The target is the UPF0235 protein GQS_01780 from Thermococcus.

Target sequence: MSAKFLKETKDGTLLLVYVQPKAKKNEIEGIDEWRGRLKVKIKAPPVEGKANKELVKFLSKLLGAEVELVRGETSREKDLLVRGLRVEEVKEKLEGTLLRT

Starting minibinder sequence: SRDERNMAILREILVELTRKMPDNASEEEVKEAARELVRRAKGKGVSSRLIVDFLDKVYKNGDREFAIALSKVSIEELPGRYRRRIERVLRLAQ

Modelled complex:
């Protein structure tokens, strides 16, 4: 898996996503090669931070780690810090999810 | 080739426009961004055929929201000979 959407940081892994709100369910749709971001569908509307909270909750549960939105509060391009996981660990968890589909 | 350069131009415009767009953008705001893409493409000499080819790629890239908006704008602004192709993408994206 090419990982342009994952970057090492001192505190964990920076995960670059492109969010599609108002979806029927939360899911990882695939890689957006044009933007170099992971495409993520989020069930919540982008109203008063609901989509951001749902995104953080979804990814935290999926990755088994604390996730913090660090950039893109009002943008579909969002950067999230996955605390305490290396890029390799995040890759492994995402590959497991993509393989189940 | 010229087509490859123009496709890269269209991708760059789309990425720039969607980066500037708020995540709570209305349907009309997304259409206005699509209209701006068409305007910029025409200003750079990109053909209508290539814009319609790009629409297929937008849909295949999974940018469903923008594909819908670009389809609607393209029906309004591009030659009628492309209408059937555009409407097919719109149906698939909806």
């Amino acid at each position: 898996m090419s990982a342009k959407f994952l970057k090492e940081t001192k505190d964990g892994t920076l995960l670059l996503v492109y969010v599609q709100p108002k979806a029927k369910k939360n899911e990882i749709e695939g890689i957006d090669e044009w933007r170099g971001r992971l495409k993520v569908k989020i069930k919540a509307p982008p109203v008063e931070g609901k989509a951001n909270k749902e995104l953080v909750k979804f990814l935290s549960k999926l990755l088994g780690a604390e996730v913090e939105l660090v950039r893109g509060e009002t943008s579909r391009e969002k950067d999230l810090l996955v605390r305490g996981l290396r890029v390799e660990e995040v890759k492994e968890k995402l590959e497991g999810t993509l393989l189940r589909t | 080739s010229r087509d490859e350069r123009n496709m890269a131009i269209l991708r760059e415009i789309l990425v720039e426009l969607t980066r500037k767009m708020p995540d709570n953008a209305s349907e009309e705001e997304v259409k206005e961004a699509a209209r701006e893409l068409v305007r910029r493409a025409k200003g750079k000499g990109v053909s209508s055929r290539l814009i319609v080819d790009f629409l297929d790629k937008v849909y295949k890239n999974g940018d469903r929201e923008f594909a819908i908006a670009l389809s609607k704008v393209s029906i309004e602004e591009l030659p009628g000979r492309y209408r059937r192709r555009i409407e097919r993408v719109l149906r698939l994206a909806q």

The structures and binding effects described here are computed predictions, and experiments might show otherwise.

## Positions 18 and 65

Incorporating tryptophan in place of the binder's Thr18 and asparagine in place of its Glu65 is predicted to reduce affinity sharply. In the starting design, Thr18 on helix 1 hydrogen-bonds to target Arg35, and Glu65 on helix 4 forms a salt bridge with target Arg76. The mutant cannot be placed reliably on the target. Added bulk at one arginine or lost charge at the other could be responsible, and the starting design remains the incumbent, the best so far.

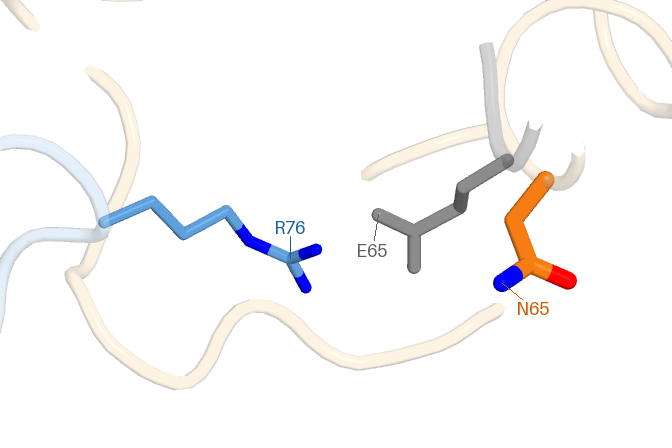
Asparagine in place of Glu65, overlaid on the earlier pose near target Arg76, with the old side chain gray, the new one orange and target residues blue. Throughout, dashed lines are the polar contacts of just the one model drawn; the description keeps to bonds found in a majority of the models.

## Position 11

If asparagine is engineered into this binder in place of Arg11, the target is expected to find it a far looser partner. Arg11, on helix 1, lies against target Trp34, and the mutant has no dependable binding mode. Arginine's long chain and flat cationic tip suit an indole ring, which the short, neutral asparagine probably cannot cover.

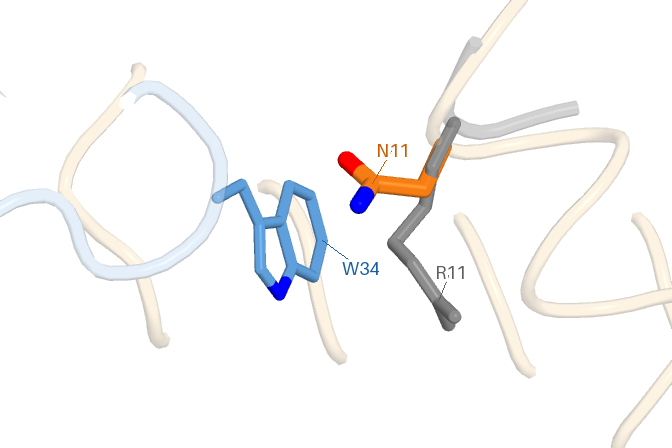
Asparagine in place of Arg11, with target Trp34.

## Position 23

In the mutant with tyrosine in place of Asp23, predicted recognition of the target is improved over the incumbent. The aspartate, in the loop after helix 1, touches target Pro46, Thr74, Ser75 and Arg76 and pairs with target Lys78. Tyrosine gives up that salt bridge but reaches target Val19, Pro21 and Ala51 while still touching Pro46 and Arg76. The main-chain hydrogen bond to target Thr74 survives, and another forms to Arg76. Covering this nonpolar patch appears to be worth more than the ion pair, and the mutant becomes the incumbent.

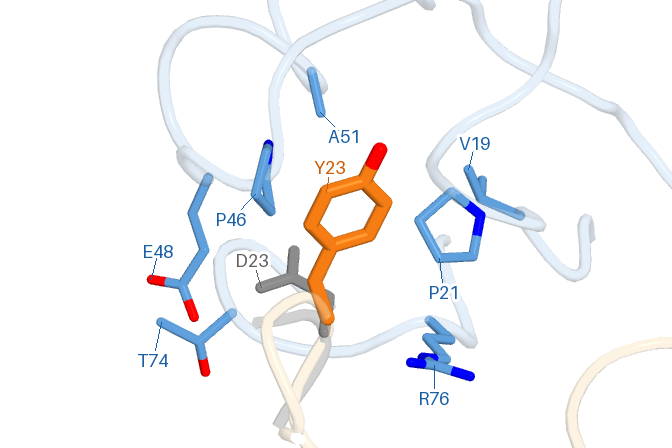
Tyrosine in place of Asp23, among target Val19, Pro21, Pro46, Ala51, Thr74 and Arg76.

## Position 27

The binder with aspartate in place of Glu27 is predicted to bind about as avidly as the incumbent. Glu27, on helix 2, has no persistent partner, whereas aspartate forms a salt bridge with target Lys22. Binder Asn24 also gains packing and a hydrogen bond with target Glu48. Such polar contacts may only just repay the cost of displacing water. The mutation is not kept.

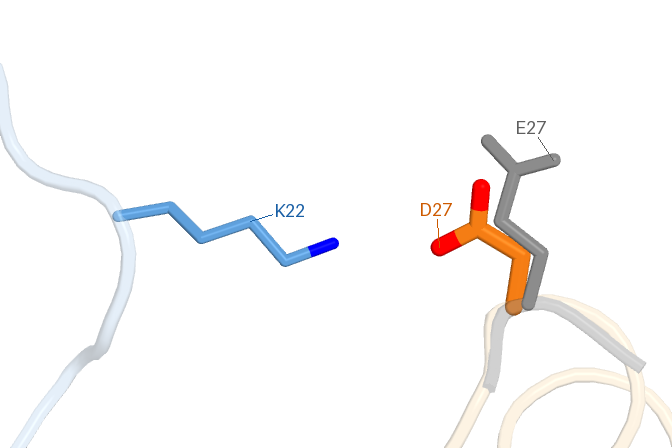
Aspartate in place of Glu27, with target Lys22.

## Aspartate at position 65

Incorporating aspartate in place of Glu65 is predicted to boost affinity. Both acids form a salt bridge with target Arg76, and the shorter one may lose less freedom in doing so. The other changes do not explain the gain: binder Arg19 loses its salt bridge with target Glu77, binder Tyr23 loses its contact with target Pro46 and its backbone bond to Arg76, and binder Asp63 approaches the like charge of target Asp32. Asp65 joins Tyr23 in the incumbent.

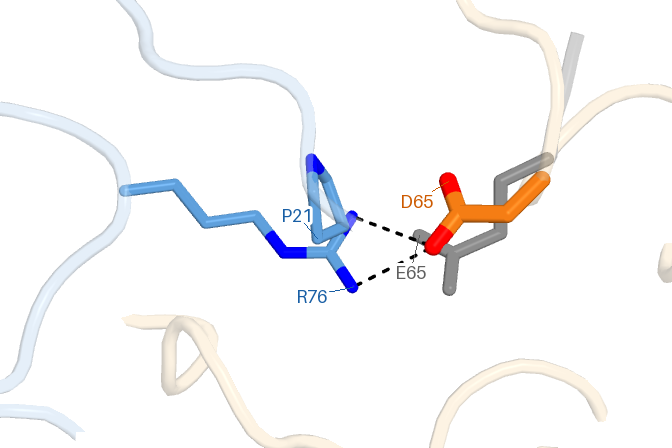
Aspartate in place of Glu65, with target Pro21 and Arg76.

## Methionine at position 65

If methionine is introduced in place of Asp65, the target is expected to find the binder a much looser partner. The salt bridge with target Arg76 gives way to packing against target Pro21, and binder Tyr23 again touches target Pro46. These nonpolar contacts seem a poor exchange for the charge pair, so Asp65 stays.

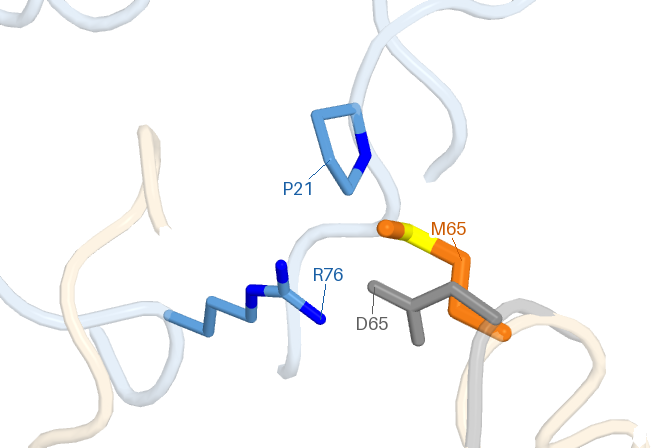
Methionine in place of Asp65, with target Pro21 and Arg76.

## Positions 24 and 25

In the mutant with histidine in place of Asn24 and glutamate in place of Ala25, computed recognition is far poorer than in the incumbent. Both sit in the loop just after binder Tyr23, where Asn24 rests on target Pro46 and Ala25 grazes target Arg76. No reliable complex emerges, so the loss cannot be assigned to either mutation, and both are dropped.

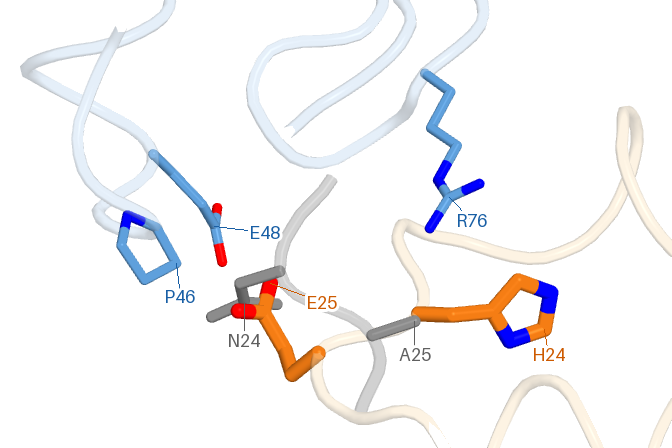
Histidine in place of Asn24 and glutamate in place of Ala25, overlaid on the earlier pose with target Pro46, Glu48 and Arg76.

## Position 61

The binder with tryptophan in place of Asn61 is predicted to bind much less avidly than the incumbent. Asn61, on helix 3, hydrogen-bonds to target Asp32, touches target Trp34 and bonds through its backbone to target Lys39. Tryptophan preserves the Trp34 and Lys39 contacts but loses the bond to Asp32. That loss, or the difficulty of housing a large ring here, may account for the result. Asn61 is retained.

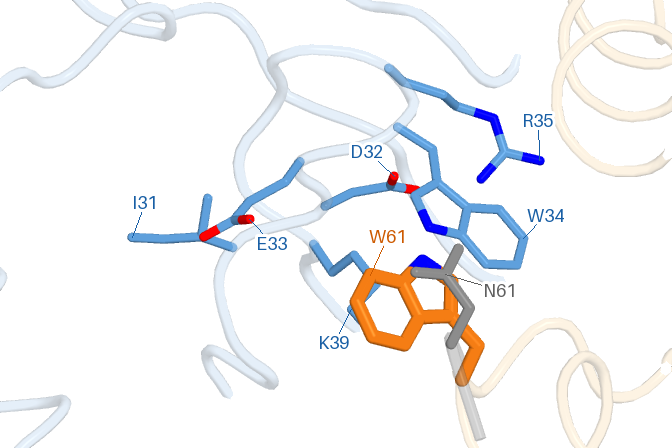
Tryptophan in place of Asn61, with target Asp32, Trp34, Arg35 and Lys39.

## Phenylalanine at position 23

Incorporating phenylalanine in place of Tyr23 is predicted to reduce affinity greatly. Only a hydroxyl is removed, yet the binder docks differently. Phenylalanine lies against target Tyr18, Val19, Gln20 and Lys39, with a backbone bond to Tyr18, and the contacts with target Pro21, Ala51 and Thr74 disappear. The hydroxyl may help favor the original orientation, though no specific hydrogen bond accounts for this. The incumbent keeps its tyrosine.

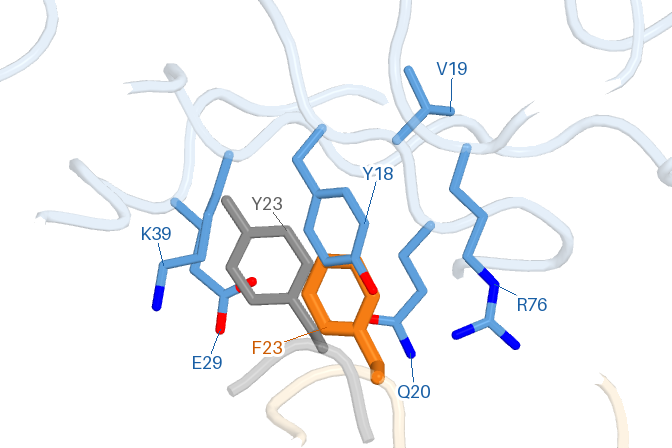
Phenylalanine in place of Tyr23, with the old binder overlaid on the new pose beside target Tyr18, Val19, Gln20 and Lys39.

## Tyrosine at position 65

If tyrosine is engineered in place of Asp65, the target is expected to find the binder a far looser partner. Like methionine, the ring settles against target Pro21 and forfeits the salt bridge with target Arg76. Binder Pro22 also loses its backbone hydrogen bond to that arginine. The parallel suggests that charge matters more here than nonpolar surface, and the incumbent stands.

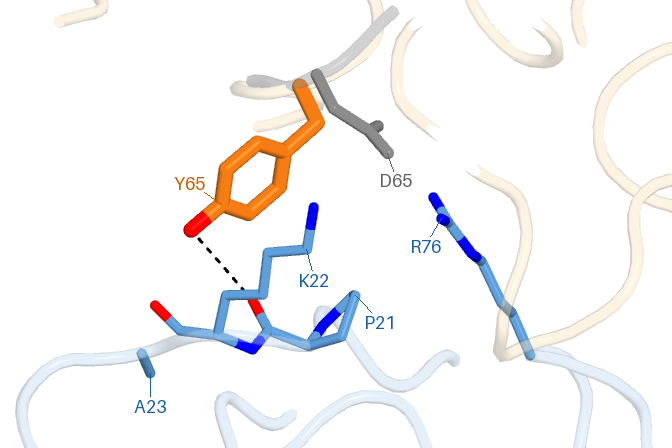
Tyrosine in place of Asp65, with target Pro21, Lys22, Ala23 and Arg76.

## Positions 21 and 57

In the mutant with leucine in place of Met21 and glutamate in place of Lys57, predicted recognition is better than in the incumbent. In the loop, leucine still lies against target Arg76, though without methionine's main-chain hydrogen bond to it. On helix 3, glutamate touches target Trp34 as lysine does, so that contact accepts either charge. Binder Arg19 regains its salt bridge with target Glu77, which may contribute. Neither mutation can be credited alone, and both pass into the incumbent.

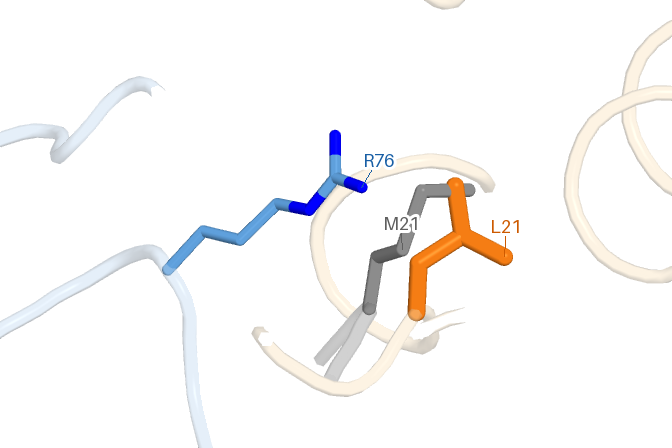
Leucine in place of Met21, with target Arg76.

## Positions 62 and 65

The binder with tyrosine in place of Gly62 and leucine in place of Asp65 is predicted to bind far less avidly than the incumbent. Gly62, in the loop before helix 4, only brushes target Gln20, whereas tyrosine spreads over target Glu29, Gly30 and Lys39 and makes a backbone bond to Lys39. Binder Asn61 exchanges its own bond to that lysine for bonds to target Asp32 and Glu33. Leucine, however, scarcely reaches target Gln20 and Arg76. The lost salt bridge is a plausible cause, although the tyrosine's own effect is unresolved. Neither mutation is kept.

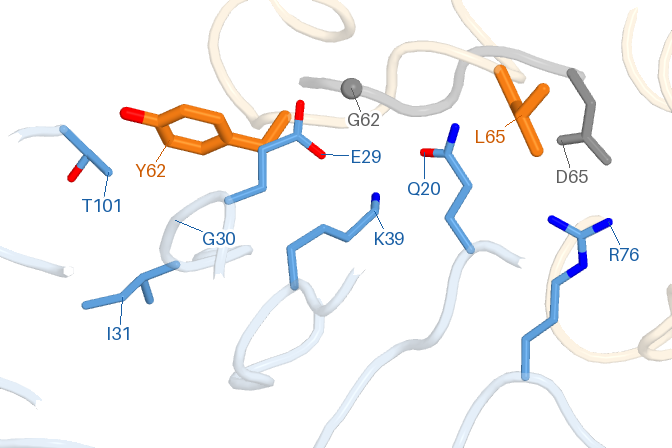
Tyrosine in place of Gly62 and leucine in place of Asp65, with target Gln20, Glu29, Gly30, Lys39 and Arg76.

## Position 14

Incorporating glutamine in place of Leu14 is predicted to cut affinity severely. Leu14, on helix 1, belongs to the group of side chains around target Trp34, and the mutant finds no convincing position on the target. A polar amide probably makes a poorer surface for the indole, so leucine remains.

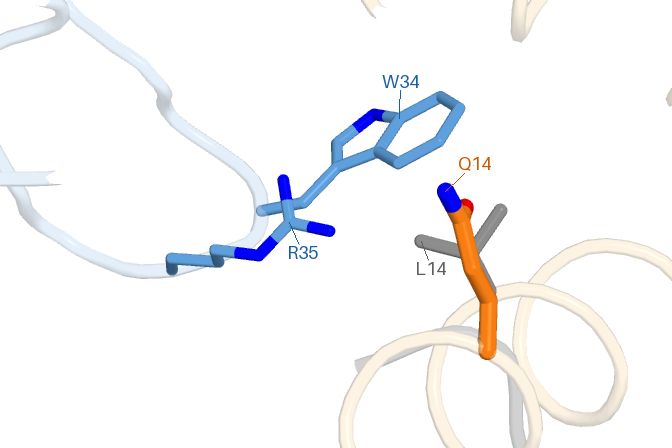
Glutamine in place of Leu14, overlaid on the earlier pose with target Trp34 and Arg35.

## Arginine at position 23

If arginine is introduced in place of Tyr23, the target is expected to find the binder a much looser partner. Arginine keeps the main-chain bond to target Thr74 and the contact with Ala51, touches target Glu48 and Arg76, and hydrogen-bonds to the Glu48 backbone. It leaves target Val19 and Pro21, however, and brings positive charge near target Lys78. Lost packing and repulsion probably combine, and Tyr23 stays.

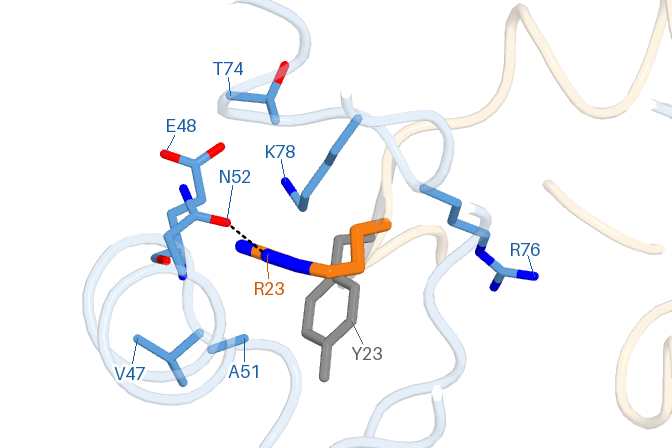
Arginine in place of Tyr23, with target Glu48, Ala51, Thr74, Arg76 and Lys78.

## Position 15

In the mutant with tyrosine in place of Val15, modelled recognition is far poorer than in the incumbent. Valine, on helix 1, fits against target Trp34 and Arg35. With tyrosine the bound arrangement is uncertain, perhaps because the ring is too large for that space. Val15 is retained.

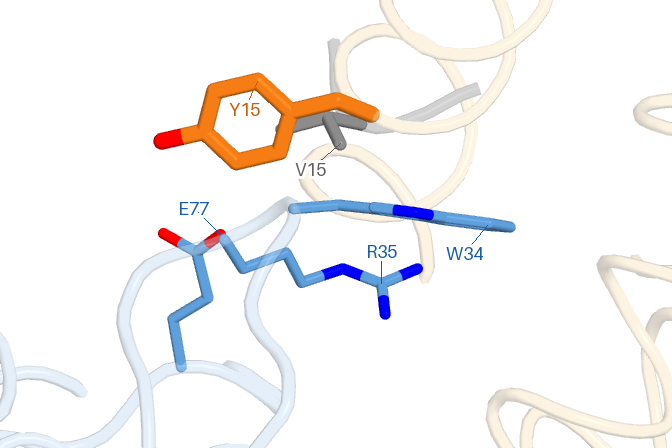
Tyrosine in place of Val15, with target Trp34, Arg35 and Glu77.

## Position 18

The binder with glutamate in place of Thr18 is predicted to bind much less avidly than the incumbent. An acid might seem a natural partner for target Arg35, but glutamate loses threonine's hydrogen bond to it and makes no lasting contact of its own. A backbone bond to target Arg76 also shifts from binder Pro22 to Tyr23. A short, well-placed hydroxyl appears to serve better than complementary charge, and Thr18 stays.

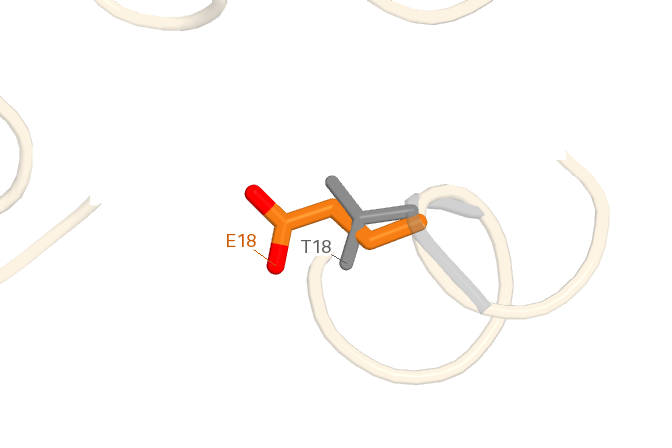
Glutamate in place of Thr18, with the old binder overlaid on the new pose and no target residue near enough to draw.

## Position 25

Incorporating glutamate in place of Ala25, this time alone, is predicted to reduce affinity sharply. Alanine's glancing contact with target Arg76 becomes a salt bridge, and binder Tyr23 touches target Pro46, but binder Pro22 loses its backbone bond to the arginine. The new acid may disturb a residue that is already well engaged. This mutation could also explain the earlier loss alongside histidine at position 24, and it is not kept.

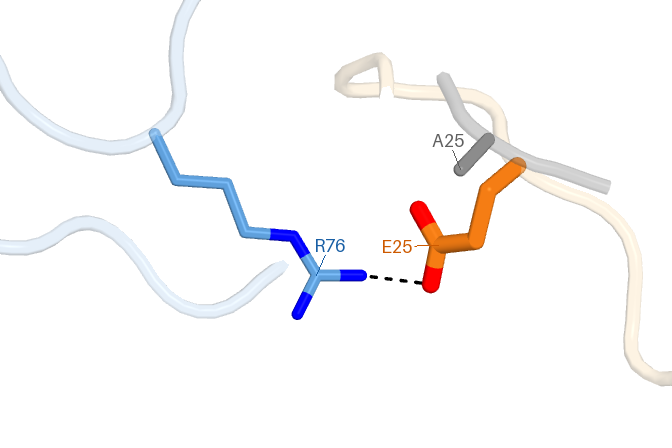
Glutamate in place of Ala25, with target Arg76.

## Positions 22 and 24

If leucine in place of Pro22 and arginine in place of Asn24 are engineered into the binder, the target is expected to find it an essentially unchanged partner. Leucine preserves the loop's backbone bond to target Arg76 and adds contact with target Thr74. Where asparagine skims target Pro46, arginine lies against it and forms a salt bridge with target Glu48. Binder Tyr23 also reaches Pro46. Greater flexibility may offset these additions, and the incumbent is unchanged.

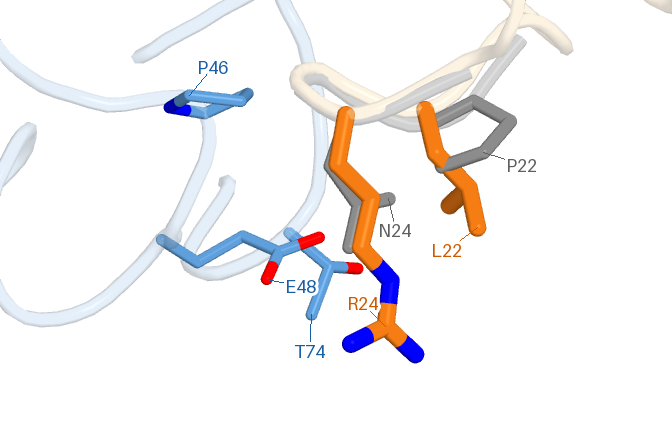
Leucine in place of Pro22 and arginine in place of Asn24, with target Pro46, Glu48 and Thr74.

## The resulting design

The best design of the series carries leucine in place of Met21, tyrosine in place of Asp23, glutamate in place of Lys57 and aspartate in place of Glu65. Its interface is modelled with confidence, and it is predicted to bind far better than the starting design.

Final sequence: SRDERNMAILREILVELTRKLPYNASEEEVKEAARELVRRAKGKGVSSRLIVDFLDEVYKNGDRDFAIALSKVSIEELPGRYRRRIERVLRLAQ

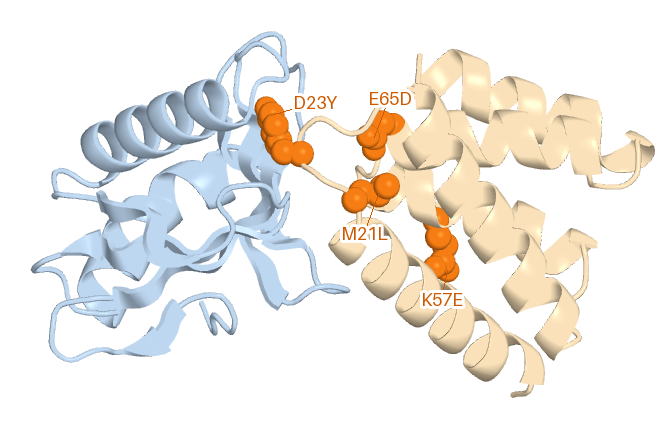
The final complex, with the target pale blue, the binder pale orange and side chains that differ from the start as orange spheres.

## What the predictions favor

The predictions favor a binder that surrounds target Trp34, here with Arg11, Leu14 and Val15 on helix 1 and Phe54, Glu57, Val58 and Asn61 on helix 3. The preferred binder side chains are long at 11, aliphatic at 14, compact at 15, and small and polar at 61. The neighboring target Arg35 is met by the binder's short, hydrogen-bonding Thr18 and acidic Asp63.

Elsewhere they favor tyrosine at binder position 23, resting on target Val19, Pro21 and Ala51 with its main chain bonded to target Thr74. Even phenylalanine is no substitute. Target Arg76 is best served by packing from binder position 21, a backbone bond from 22 and an acid at 65, preferably aspartate.

They disfavor large rings at binder positions 15 and 61, glutamate at 18 or 25, positive charge at 23 and neutral replacements at 65. Extra salt bridges from positions 24 and 27 accompany no clear predicted gain, so preserving the central contacts appears to matter more than adding new ones.